# Fitting a minibinder to the surface of GABARAP

How do you cover an oily patch that is surrounded by charge? This site on GABA type A receptor-associated protein (GABARAP) mixes leucines and aromatic rings with lysines and arginines. Burying the first group is favorable, while stripping water from the second has a cost. Nothing here comes from a binding experiment: all structures and outcomes are predictions.

Target sequence: MKFVYKEEHPFEKRRSEGEKIRKKYPDRVPVIVEKAPKARIGDLDKKKYLVPSDLTVGQFYFLIRKRIHLRAEDALFFFVNNVIPPTSATMGQLYQEHHEEDFFLYIAYSDESVYGLRSCCP

Starting 63-residue minibinder: QEEEEEEEAIMRRLLRIFAPYLPPSIISFFRSGSGSRKERKRMRKEMLEMFLEFLDWGKEEEQ

The two are predicted to dock like this:
Amino acid sequence: MKFVYKEEHPFEKRRSEGEKIRKKYPDRVPVIVEKAPKARIGDLDKKKYLVPSDLTVGQFYFLIRKRIHLRAEDALFFFVNNVIPPTSATMGQLYQEHHEEDFFLYIAYSDESVYGLRSCCP
Amino acid sequence: QEEEEEEEAIMRRLLRIFAPYLPPSIISFFRSGSGSRKERKRMRKEMLEMFLEFLDWGKEEEQ
């Protein structure tokens, strides 16, 4: 998956920062959240989050919906490694399975159920 | 009605995660079930803002 944060920040800087924050806050996980390519959905003003590891994916989903001001009928999907994570998993479990070598977990969000897809293309 | 009850339940579950980081008076009030529908709606919005602010990385170090 493609993330602007990775383009703007060198790997060694990201790894150093991720390692430090994991040591400082062992009960939280560092997460990057970005809009998926071609998504027609609201932007987040911040992409870097420090999330309690006991928070479920479903709870994080609820908070992100509120942050981008989605209505109840608006679609929202999360993607981790091109897969929609189960809502019952904790953010700590998701982090353990999917964090990158820089110690960050990367999540993309979209209004489409397939990463990077825009089904309305002519 | 059902949406308000759903929001109350969601907020109660979120409070279990965030309680250590919030003012005790807000926690106590919300858990007691006290307040009018208007007061509780305001409280849910306030708590939500606190949860979202807590998630922000480097708010103290972004400068």

Each mutant is built on the best design so far and compared with it.

## The central patch and its rim

The first mutant combines Phe18→Leu and Asp56→Trp. Binder Phe18 rests on target Pro52, Leu55 and Leu63, while binder Asp56 forms a salt bridge with target Arg67. The pair is predicted to be damaging and is dropped. The leucine reaches only target Pro52, and the tryptophan lies against target Lys46. Thinner packing and the lost bridge could both matter.

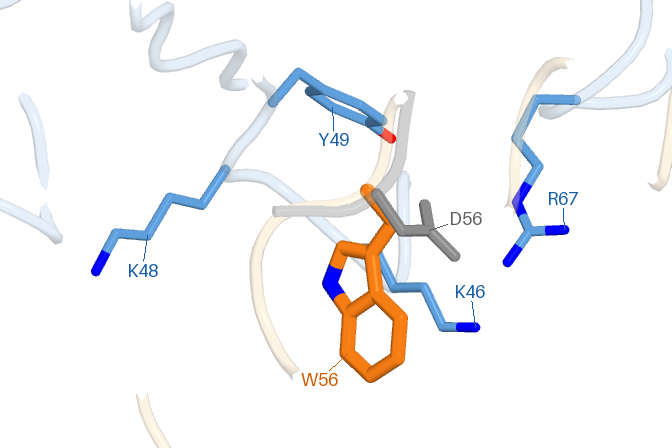
Asp56→Trp near target Lys46, Tyr49 and Arg67, with the old side chain gray, the new one orange and target residues blue. Each close-up shows one of several predicted models, with close polar atoms joined by dashes; the discussion ignores those that don't recur across predictions.

Next come Met11→Leu, Phe18→Ile and Leu55→Ile. Binder Met11 grazes target Phe62, and binder Phe18 covers the central patch. Binder Leu55 touches target Val51, Phe60 and Leu63, with a backbone hydrogen bond to target Leu50. This mutant underperforms in silico. The backbone bond survives, but binder Ile18 has no stable contact, perhaps because it lacks the ring's reach.

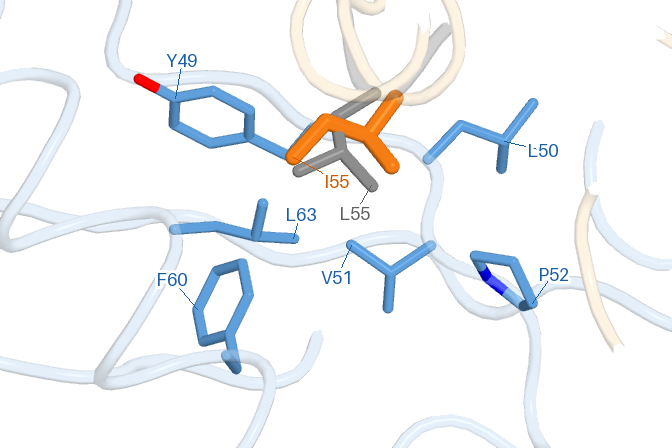
Leu55→Ile among target Tyr49, Leu50, Val51 and Leu63.

Glu49→Asp, Phe54→Tyr and Leu55→Met alter a residue with no steady contact, a ring against target Arg28 and Pro52, and that same central leucine. The set is predicted to be tolerated, but is not kept. The tyrosine hydrogen-bonds to target Arg28 and the methionine adds target Pro52, though hydrogen bonds lost elsewhere may offset this.

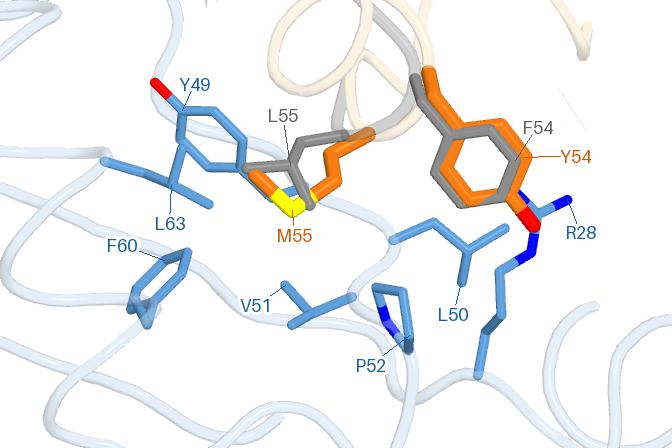
Leu55→Met and Phe54→Tyr beside target Arg28, Val51, Pro52 and Leu63.

## Along the target helix from Gln59 to Arg67

Glu3→Gln changes a binder position off the interface, and Ile10→Met one that leans on target Phe62. Expected affinity is about unchanged, so the starting design stays. Methionine meets the same ring, apparently an even trade.

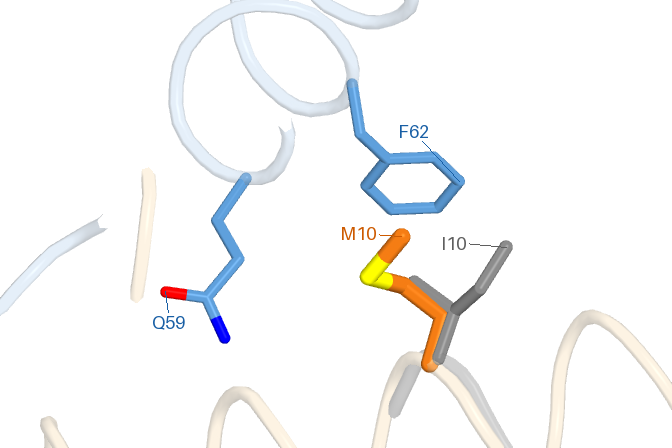
Ile10→Met next to target Gln59 and Phe62.

Ile10→Met appears again, now with Leu52→Phe. The old leucine touches target Leu63 and Arg67, and its backbone hydrogen-bonds to that arginine. This mutant outperforms in silico, and both swaps are carried forward. The new ring loses the hydrogen bond but reaches target Tyr49, while the methionine adds target Gln59. Since the previous methionine mutant made little difference, the ring's broader coverage is the likelier explanation.

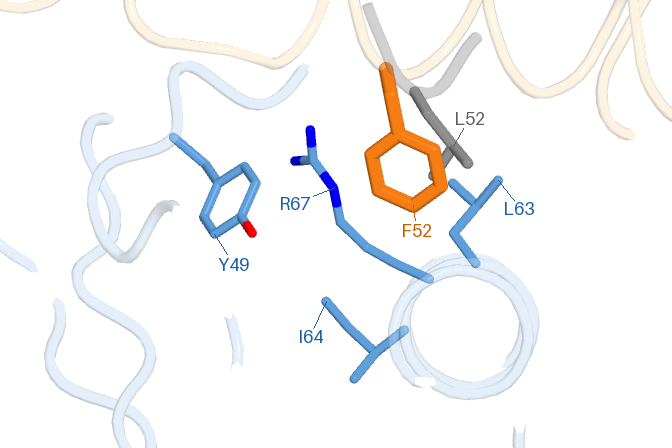
Leu52→Phe with target Tyr49, Leu63, Ile64 and Arg67.

Glu7→Leu and Leu48→Gln replace two neighbors of target Lys66, of which the glutamate forms a salt bridge with it. The result is less likely to bind, by the model. Binder Leu7 keeps only target Phe62, while binder Gln48 touches target Phe62 and Lys66. Losing the charge pair is one plausible cost.

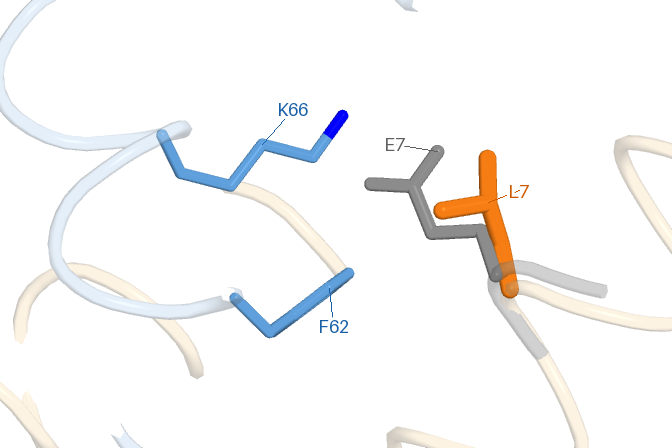
Glu7→Leu beside target Phe62 and Lys66.

Ile17→Asp alters a binder residue lying on target Pro52, Asp54 and Leu55, and Asp56→Val replaces the partner of target Arg67. Together they are expected to reduce affinity. The new aspartate hydrogen-bonds to target Gln59, and the valine meets target Lys46 and Tyr49. These contacts probably fail to repay the lost packing and salt bridge.

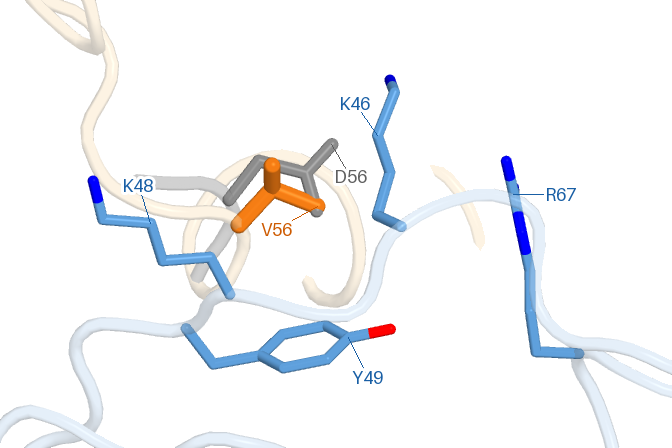
Asp56→Val near target Lys46, Tyr49 and Arg67.

## Around the target strand from Tyr49 to Pro52

Leu14→Ala, Phe54→Met and Leu55→Tyr arrive together. Binder Leu14 sits on target Gln59, Phe62 and Leu63, binder Phe54 on target Arg28 and Pro52, and binder Leu55 along target Leu50 and Val51. The combination is predicted to be severely damaging. The model cannot place the binder reliably, so there are no contacts to interpret. A cavity left by alanine or crowding by tyrosine are both possible.

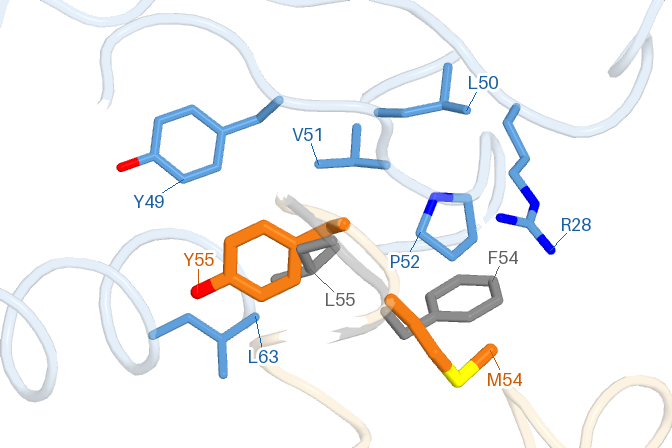
Leu55→Tyr and Phe54→Met with target Arg28, Leu50, Val51 and Pro52.

Phe52→Glu and Phe54→Met exchange two binder rings, the first on target Tyr49, Leu63 and Arg67, the second on target Arg28 and Pro52. In silico, the mutant underperforms. Glutamate bridges to target Arg67 but leaves target Tyr49, and methionine only brushes target Arg28 and Leu50. New charge pairing seems a poor substitute for the aromatic packing.

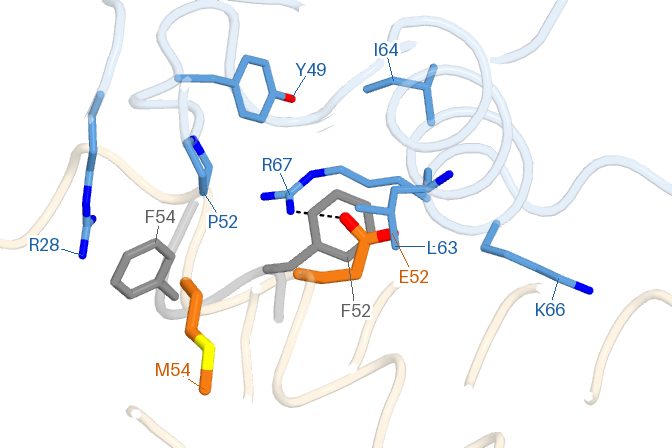
Phe52→Glu and Phe54→Met near target Arg28, Tyr49, Leu63 and Arg67.

Phe30→Leu, away from the interface, accompanies Phe52→Leu, which reverts the ring beside target Tyr49. By the model, binding becomes less likely. Leucine regains the backbone bond to target Arg67 but misses target Tyr49. This supports a role for the ring, although an effect of binder position 30 on the fold cannot be excluded.

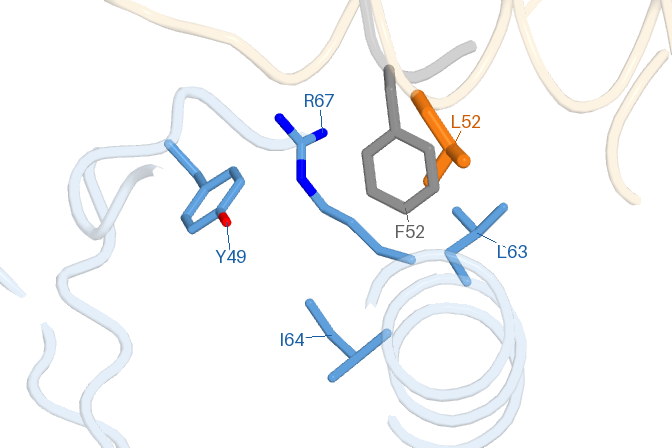
Phe52→Leu among target Tyr49, Leu63, Ile64 and Arg67.

## The pocket at target Ile21 and Pro30

Met11→Ile changes a contact with target Phe62, and Trp57→Met replaces a ring nestled among target Glu17, Ile21, Pro30, Lys48, Tyr49 and Phe104. The swaps are predicted to be tolerated, and neither is retained. Isoleucine only skims target Phe62, while methionine keeps the tryptophan's partners and adds target Leu50. The pocket apparently does not require an aromatic ring.

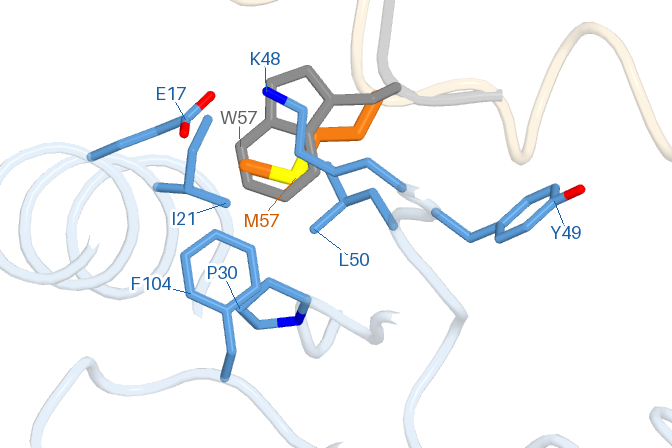
Trp57→Met with target Ile21, Pro30, Leu50 and Phe104.

Trp57→Leu changes the same pocket residue, alongside Glu60→Ala at a position without a steady partner. This pair is expected to enhance affinity and joins the best design so far. Leucine gives up target Glu17 and Phe104, adds target Leu50 and keeps the backbone bond to target Lys48. The alanine's backbone bonds to target Tyr25, and binder Glu49 takes over the bridge to target Arg67. The segment may seat better, though neither swap can be credited alone.

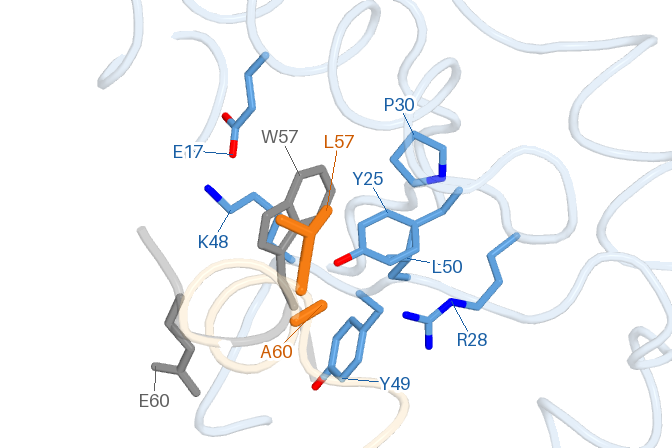
Trp57→Leu and Glu60→Ala near target Tyr25, Pro30, Lys48 and Leu50.

## The surface around target Leu63

Phe51→Tyr, Phe52→Glu and Leu55→Phe all lie in the binder's third helix. Both old rings touch target Leu63, the second also meets target Tyr49, Ile64 and Arg67, and the leucine rests on target Val51. The mutant is far less likely to bind, by the model. No dependable bound structure emerges, so added polarity and crowding remain guesses at the cause.

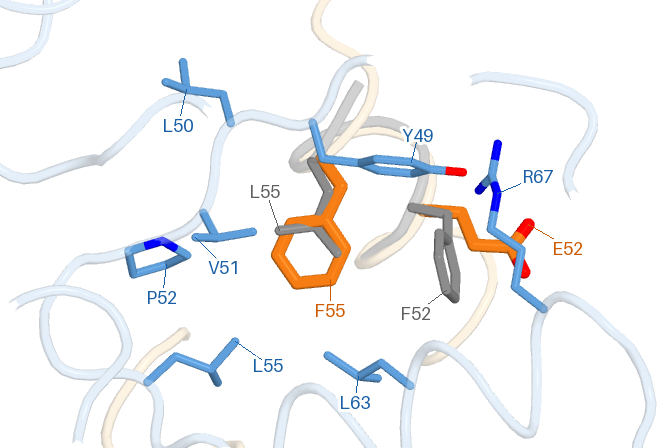
Leu55→Phe and Phe52→Glu with target Tyr49, Val51, Leu63 and Arg67.

Glu7→Gln neutralizes the partner of target Lys66, while Phe18→Val shortens a side chain on target Leu63. They are expected to reduce affinity sharply. Glutamine offers a hydrogen bond in place of the salt bridge, and valine makes no lasting contact. Weaker attraction and a packing gap may compound each other.

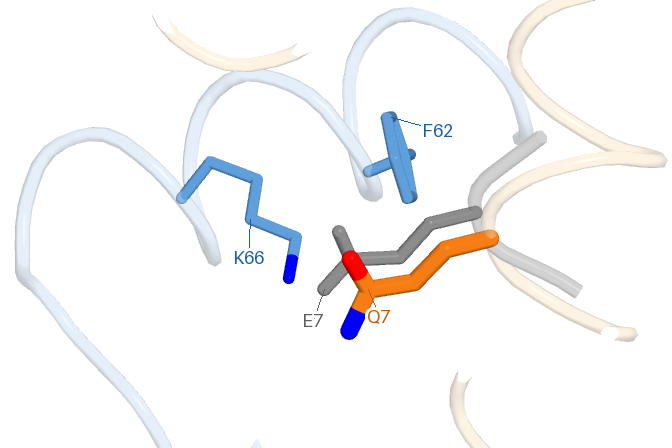
Glu7→Gln beside target Phe62 and Lys66.

## From the center to target Glu17

Tyr21→His, Leu55→Met and Glu61→Gln span the interface. The tyrosine grazes target Asp27, the leucine touches target Val51, and the glutamate lies on target Ile21, close to the like charge of target Glu17. The trio is predicted to be advantageous and is carried forward. Histidine has no steady contact, methionine adds target Pro52 and Leu63, and glutamine hydrogen-bonds to target Glu17 and Lys48. Relieved repulsion and fuller packing may both help, although an earlier mutant containing Leu55→Met shows no gain.

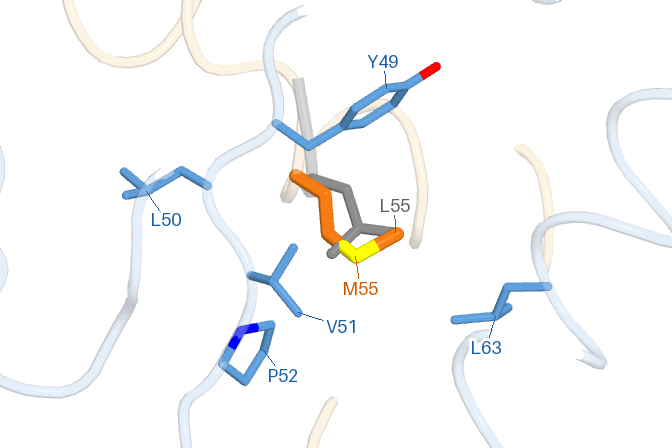
Leu55→Met among target Leu50, Val51, Pro52 and Leu63.

Phe18→Leu and Gln61→Leu replace the ring on target Pro52 and Leu63 and the amide bonded to target Glu17 and Lys48. This mutant underperforms in silico. Binder Leu18 loses steady contact, while binder Leu61 lies against target Glu17, Lys20 and Ile21 without hydrogen bonds. Leucine is probably too short for one site and too oily for the other.

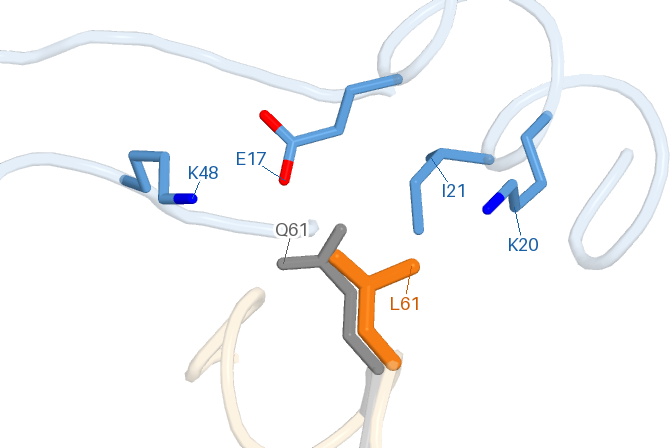
Gln61→Leu near target Glu17, Lys20, Ile21 and Lys48.

Phe52→Leu and Leu57→Trp restore two starting residues. The outgoing phenylalanine spans target Tyr49, Leu63, Ile64 and Arg67, and the outgoing leucine fills the pocket at target Ile21 and Pro30. The reversal is predicted to be highly damaging. Binder Leu52 loses target Tyr49 and Ile64, and the bridge to target Arg67 disappears, even as tryptophan regains target Glu17 and Phe104. Broader pocket contact seemingly cannot rescue a poorer fit elsewhere.

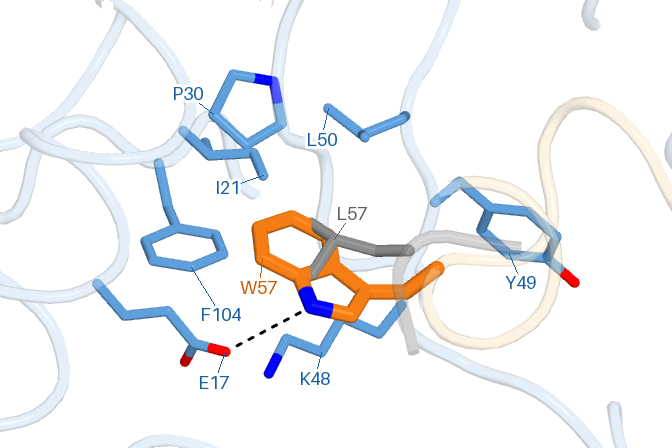
Leu57→Trp with target Glu17, Ile21, Pro30 and Phe104.

## The whole interface

The best design overall carries Ile10→Met, Tyr21→His, Leu52→Phe, Leu55→Met, Trp57→Leu, Glu60→Ala and Glu61→Gln. It far outperforms the start in silico, with a confidently predicted interface.

Final sequence: QEEEEEEEAMMRRLLRIFAPHLPPSIISFFRSGSGSRKERKRMRKEMLEMFFEFMDLGKAQEQ

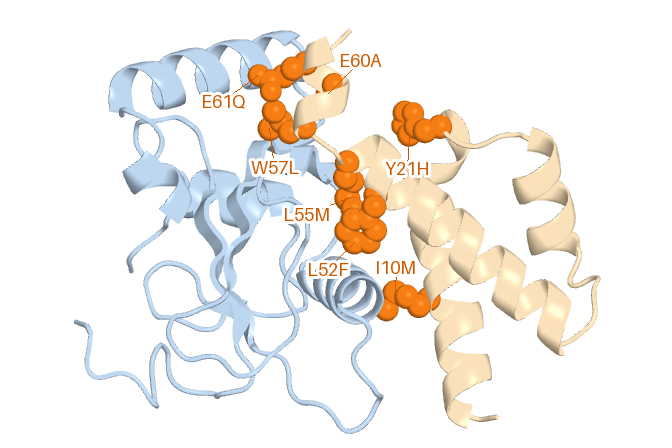
The final complex, with the target pale blue, the binder pale orange and side chains that differ from the start as orange spheres.

The predictions favor a hydrophobic center, with binder Phe18 on target Pro52 and Leu63, and binder Phe52 stretching from target Tyr49 to Arg67. Binder Met10, Met11, Leu14, Ile17 and Phe54 extend that surface. Leucine or methionine suits binder positions 55 and 57, whose backbones pair with target Leu50 and Lys48. At the rim, the model prefers complementary polar groups: binder Glu7 and Glu49 opposite target Lys66 and Arg67, and a neutral amide at binder position 61 beside target Glu17.

The changes to avoid are shrinking the rings at binder positions 18 and 52, removing the charge at position 7, putting acids on the oily patch, and placing an aromatic ring at position 55. Each appears only in mutants predicted to fare worse, though always alongside other swaps.